Student: What is the target, and where does the binder sit?

Tutor: It is translation initiation factor IF-3 from Bacillus anthracis. The site spans a patch of strands, the neighbouring loops and a helix. Nothing here comes from a binding experiment: structures and outcomes alike are computed predictions.

Student: The target sequence is: MMINEQIRAREVRLVGANGDQLGIKSRNDALDLAANLNLDLVLVAPNAKPPVCRIMDYGKFRFEQQKKEKEQRKNQKVISMKEVRLSPTIDEHDFNTKLRNAIKFLEKGDKVKASIRFKGRAITHKEIGQRVLDRFSEACAEVSTIESKPKMEGRSMFLVLAPKNDK

The starting minibinder, of 85 residues, is: SINFDDELFKALSPGEAQFFLYYTMKYIYEKLKEEGTLTEESFKKLYDNAFYNYMRYARVNGIPAEEAADEFEELFEEVKESVNQ

Computed backbone of the complex, before any changes:
């Protein structure tokens, strides 16, 4: 926000700290009014005609904004991504073990990258891996949303699941 | 006291109007506390004056009265939280 001498407009509509309208003032008269109160002239509505200024303590405003930003950073959760690796020929027991782990990660608020690496000639039958990943994502649907659909990267196929209500 | 007229409110975006109201309410509330003049009566006067001005803003800008009242209550609660950290 522009304040004090940074304000270039020749005339402004001036509002006092307590909400009183002080009328249309020259730039210099508005600066003098703010200075006499040991406050700042703050340009709030630069596109208004004339521009609208408020008298306020800008240093206090900035301090409170910086404090609010610090508190928001402290309350942010660290979001991590957990990888769960599957085989294109995974059996039901191993599938359920991997699924149980993925659900636990998603319930904790972590993202899950589920991947299949194709070894040897298995890469010629990518549809088998696609079915495994589709089945895996469907089984997680109550606790997740699909962030990335299954796609190939080199010899690996992967998808990414985000926890539900991840906004 | 808060004294915003229709011409001022027509010049302001919704965000700018809320900025003015928030920081003006906060300024007055803090002054009442610092001076030891915060009473149930002076608090009600602040609330009523700010509410009157916000409802005038809403009328000028075509905001339905029920929606405007809800928005004002949220704004005033934010001011109270900020002052009473």
């Amino acid at each position: 926000m522009m304040i004090n001498e940074q304000i270039r407009a020749r005339e402004v509509r001036l509002v006092g700290a307590n909400g009183d309208q002080l009328g249309i003032k020259s730039r210099n008269d508005a600066l003098d009014l703010a200075a006499n109160l040991n406050l700042d002239l703050v340009l709030v509505a630069p596109n208004a005609k004339p521009p609208v200024c408020r008298i306020m303590d800008y240093g206090k405003f900035r301090f409170e904004q910086q404090k609010k930003e610090k508190e928001q950073r402290k309350n942010q959760k660290v979001i991590s991504m957990k990888e769960v690796r599957l085989s294109p020929t995974i059996d039901e027991h191993d599938f359920n073990t991997k699924l149980r782990n993925a659900i636990k990660f998603l319930e904790k608020g972590d993202k899950v990258k589920a991947s299949i690496r194709f070894k040897g000639r298995a890469i010629t039958h990518k549809e088998i891996g696609q079915r495994v990943l589709d089945r895996f994502s469907e089984a997680c649907a109550e606790v997740s949303t699909i962030e990335s659909k299954p796609k190939m990267e080199g010899r690996s196929m992967f998808l990414v699941l985000a926890p539900k209500n991840d906004k | 006291s808060i004294n915003f007229d229709d011409e001022l409110f027509k010049a302001l975006s919704p965000g700018e109007a809320q900025f003015f109201l928030y920081y003006t309410m906060k300024y007055i509330y803090e002054k009442l506390k610092e001076e030891g003049t915060l009473t149930e009566e002076s608090f009600k006067k602040l609330y009523d004056n700010a509410f009157y001005n916000y409802m005038r803003y809403a009328r000028v800008n075509g905001i339905p009265a029920e929606e405007a009242a809800d928005e004002f209550e949220e704004l005033f609660e934010e001011v109270k939280e900020s002052v009473n950290q």

With that as the baseline, how is predicted binding affected by Tyr27Met/Glu30Tyr?

Tutor: Negatively. Both replacements lie in the binder's second helix. Tyr27 rests against the target's Ala17 and Asn18, whereas Met27 meets its Lys60 in a shifted pose. Tyr30 gives up Glu30's salt bridge to that lysine and finds no lasting partner. Either loss could be responsible.

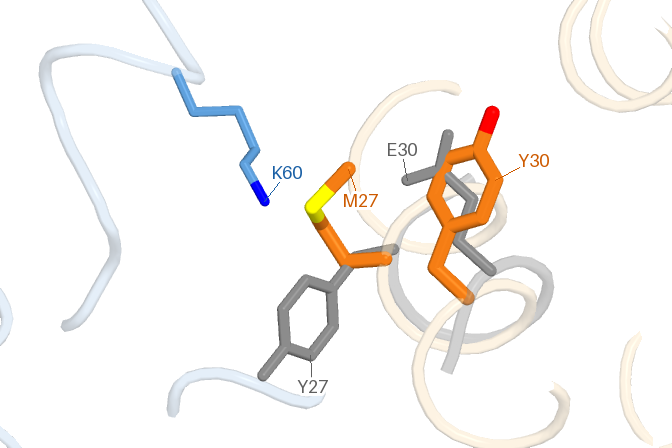
Tyr27Met/Glu30Tyr beside target Lys60, with old side chains gray, new ones orange and target residues blue. These views use one predicted model apiece and draw its polar contacts as dashes; the discussion ignores those that don't recur across predictions.

Student: Is predicted binding preserved in the Lys26Arg candidate?

Tutor: No, it's reduced. Either side chain at this second-helix position forms a salt bridge with target Glu64, but arginine also brings its positive charge near target Lys60. Repulsion there may contribute, as may the loss of binder Glu7's salt bridge to target Arg13.

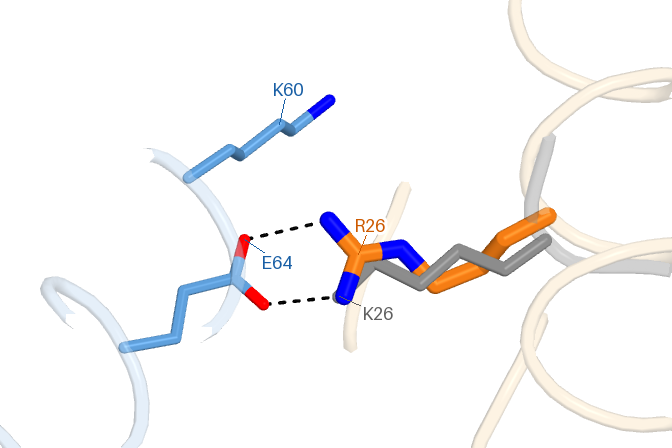
Lys26Arg with target Lys60 and Glu64.

Student: Does Asn3His/Thr24Ser leave the expected affinity intact?

Tutor: No, it drops. In the binder's opening loop, His3 keeps the backbone hydrogen bonds to target Gly19 and Gln21. In the second helix, Thr24 touches target Asn18 and hydrogen-bonds to Arg54, while Ser24 bonds to the Gly19 backbone instead. Binder Glu7 and Leu8 also lose hold of target Arg13. This pair alone cannot tell us which replacement is costly.

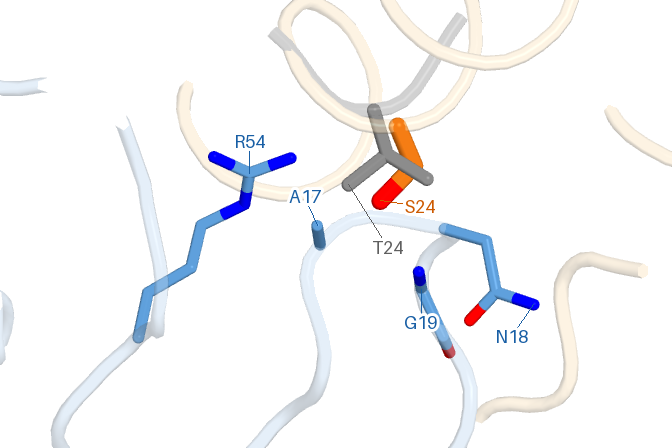
Thr24Ser with target Ala17, Asn18, Gly19 and Arg54.

Student: How is modelled binding affected by Asn3Phe?

Tutor: It isn't, really. The backbone hydrogen bonds persist, and the ring adds contact with target Val15, Gly19 and Asp20. However, binder Phe4 leaves Gly19, and Asp5 takes over from Glu7 at target Arg13. Gains and losses may cancel, and the starting design remains the baseline.

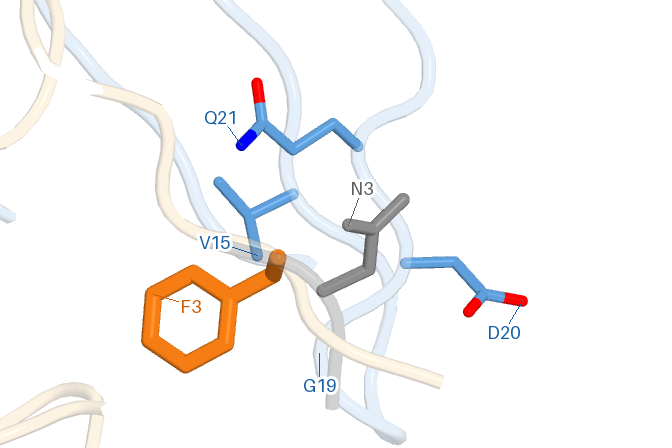
Asn3Phe with target Val15, Gly19, Asp20 and Gln21.

Student: Is binding preserved in the Ala11Tyr candidate?

Tutor: No, it's predicted to weaken. Ala11, in the binder's first helix, only grazes target Ala48 and Val52. Tyrosine lies against the target's Ala45, Asn47 and Ala48, but the pose moves and binder Glu7 and Leu8 lose target Arg13. The ring may be too bulky for the original fit.

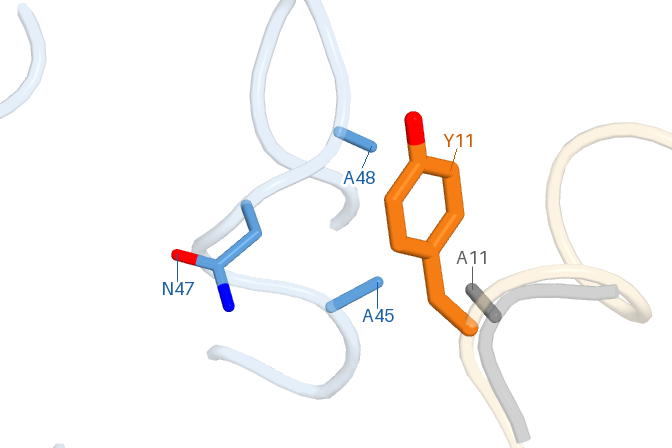
Ala11Tyr with target Ala45, Asn47 and Ala48.

Student: Does Phe19Thr leave affinity intact?

Tutor: Yes, computed affinity is about the same. From the second helix, Phe19 nestles against target Met1, Val44, Met56 and Phe61. In a shifted pose, threonine meets the target's Phe61, Glu64 and Gln65, hydrogen-bonding to the last. Polar contact may make up for lost hydrophobic packing. The baseline stays.

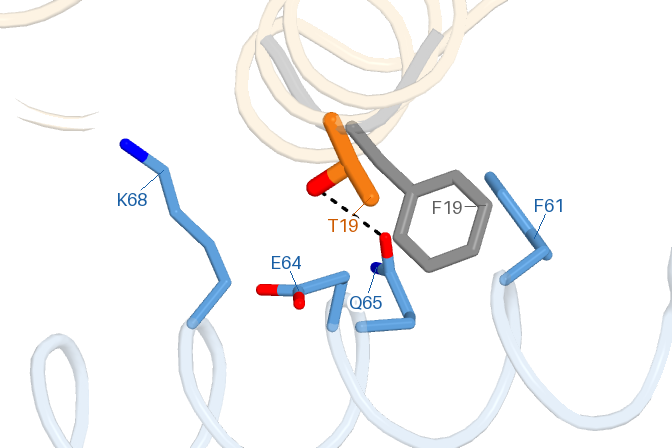
Phe19Thr with target Phe61, Glu64, Gln65 and Lys68.

Student: How is predicted binding affected by Glu30Gln?

Tutor: Negatively. Neutral glutamine removes a like-charge pairing with target Glu64, but turns the salt bridge with target Lys60 into a hydrogen bond. The attraction may be worth more than the repulsion costs, though contacts near the binder's N-terminus rearrange too.

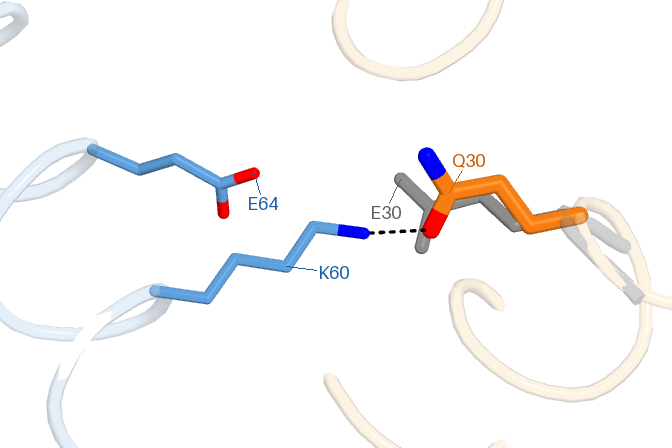
Glu30Gln with target Lys60 and Glu64.

Student: Is binding preserved with Glu16Trp/Phe20Leu?

Tutor: No, modelled binding is reduced. Both sit in the second helix. Glu16 touches target Ala45, whereas tryptophan reaches the target's Met1, Val44 and Phe61. Phe20 covers target Val15, Val44, Val52 and Arg54, of which leucine keeps only Arg54. Added bulk at one position or lost packing at the other could explain it.

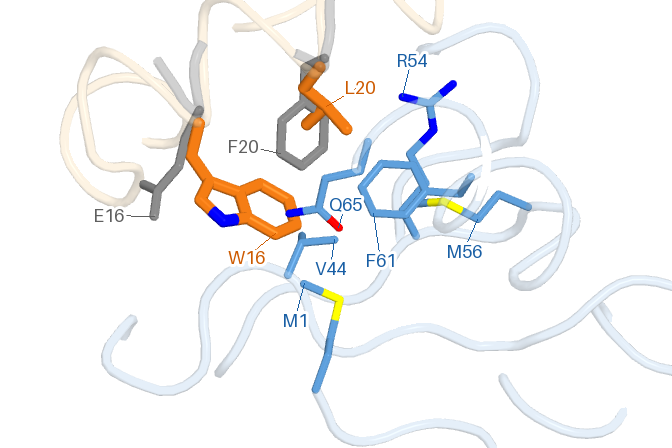
Glu16Trp/Phe20Leu with target Met1, Val44, Arg54, Met56, Phe61 and Gln65.

Student: Does Thr24Ser alone leave affinity intact?

Tutor: Predicted affinity actually increases, and this becomes the baseline. Serine again trades threonine's contacts with target Asn18 and Arg54 for a hydrogen bond to the Gly19 backbone. Without the methyl group, the hydroxyl may reach that loop more easily. The earlier setback with Asn3His/Thr24Ser therefore points to His3, at least in that combination.

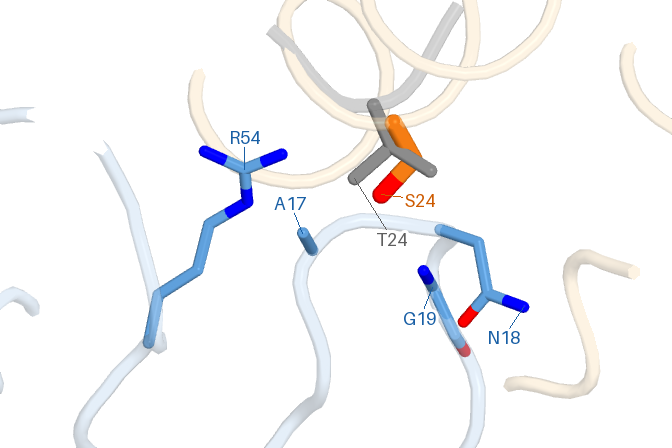
Thr24Ser with target Ala17, Asn18, Gly19 and Arg54.

Student: How is computed binding affected by Ser13Thr/Asp48Tyr?

Tutor: Positively, though only slightly, and both join the baseline. Binder position 13 is in a loop and position 48 in the third helix. Neither holds a contact with the target before or after, so the interface doesn't explain the gain, and neither can be credited alone.

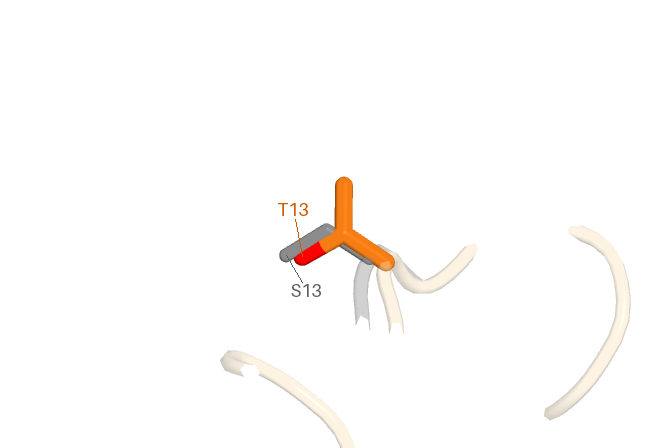
Ser13Thr, with no target residue near enough to draw.

Student: Is binding preserved in the Tyr27Ala candidate?

Tutor: No, it's predicted to fall sharply. Tyrosine lies against target Ala17 and Asn18, while alanine merely brushes those residues and Arg54. New contacts from binder Asp5 and Leu8 to target Arg13 don't compensate. The broad ring probably supplies important cover for that target loop, which also fits the result with Met27.

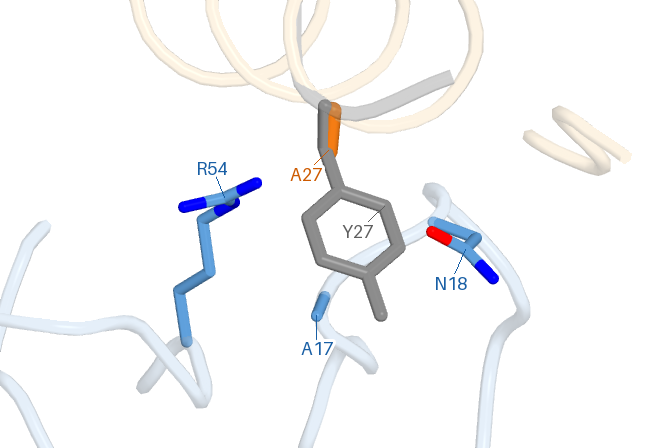
Tyr27Ala with target Ala17, Asn18 and Arg54.

Student: Does Phe20Leu alone leave affinity intact?

Tutor: Expected affinity rises slightly, so leucine enters the baseline. It keeps target Val44 and Arg54 but gives up Val15, Val52 and Cys53, while binder Glu16 gains contact with Val44. A smaller hydrophobic side chain may settle more comfortably here. That casts suspicion on Trp16 in the earlier pair, although the baseline has since changed.

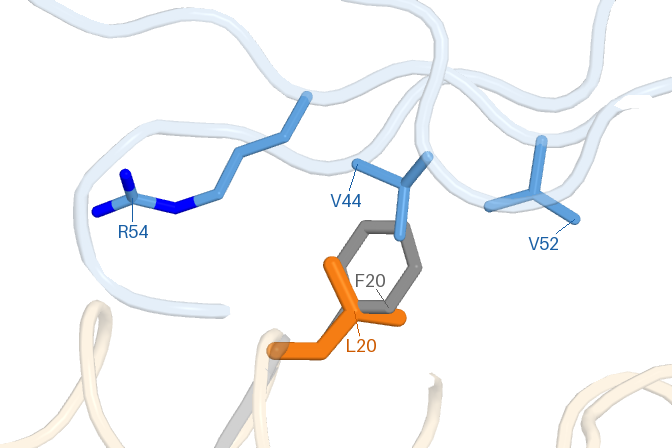
Phe20Leu with target Val44, Val52 and Arg54.

Student: How is predicted binding affected by Glu74Asp?

Tutor: Hardly at all, and the baseline stands. This fourth-helix replacement shortens the side chain but keeps its charge, and neither version consistently engages the target.

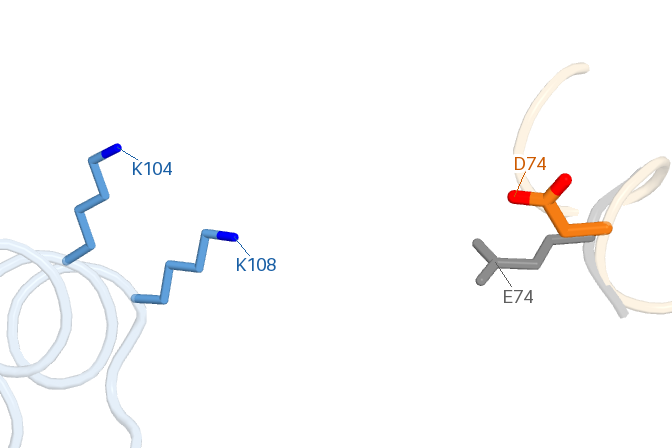
Glu74Asp with target Lys104 and Lys108.

Student: Is binding preserved in the Pro14Lys candidate?

Tutor: Preserved and improved, by prediction, so it is carried forward. Neither residue, at the start of the second helix, keeps up any contact with the target, though binder Tyr23 regains its contact with target Met56. Removing proline's backbone constraint might let the helix settle differently, but the contacts give no direct explanation.

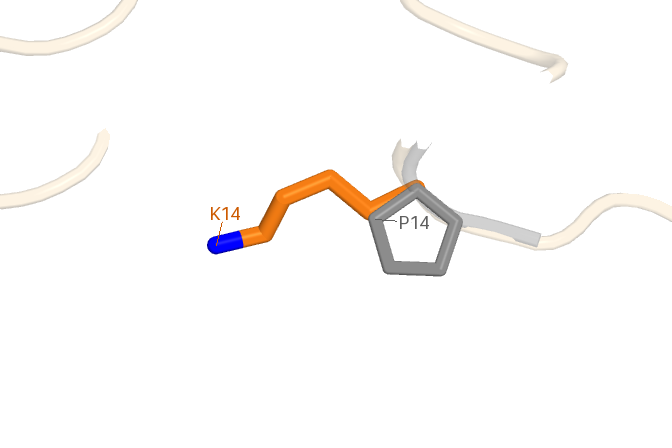
Pro14Lys, with no target residue near enough to draw.

Student: Which design comes out best overall?

Tutor: The one carrying Ser13Thr/Pro14Lys/Phe20Leu/Thr24Ser/Asp48Tyr. It fares far better than the start in the predictions, and its interface is modelled with confidence.

Its sequence is: SINFDDELFKALTKGEAQFLLYYSMKYIYEKLKEEGTLTEESFKKLYYNAFYNYMRYARVNGIPAEEAADEFEELFEEVKESVNQ

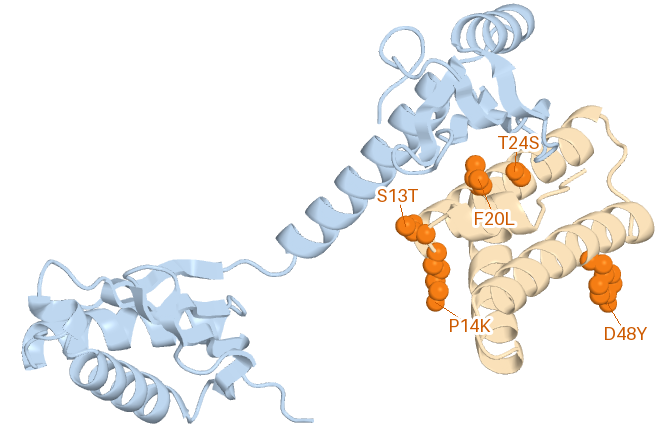
The whole final complex, with the target pale blue, the binder pale orange and side chains that differ from the start as orange spheres.

Student: So what does this target want from a binder?

Tutor: The predictions favor an interface carried mainly by the binder's second helix. That means a broad ring at 27 against target Ala17 and Asn18, a small hydroxyl at 24 for the Gly19 backbone, and a hydrophobic residue at 20, with leucine slightly ahead of phenylalanine. Binder Tyr23 and Phe19 cover target Met56 and Phe61, though threonine is tolerated at 19. Binder Lys26 and Glu30 supply opposite charges for target Glu64 and Lys60.

Nearer the N-terminus, the binder's backbone at 3 bonds to target Gly19 and Gln21, its Glu7 pairs with target Arg13, and its Leu8 and Leu12 cover target Val52. Away from direct contact, lysine is preferred to proline at binder position 14.

Above all, the predictions disfavor trimming binder Tyr27 to alanine. They also argue against arginine at 26, neutral glutamine at 30 and a bulky tyrosine at 11, where extra contact with the target comes with a poorer result.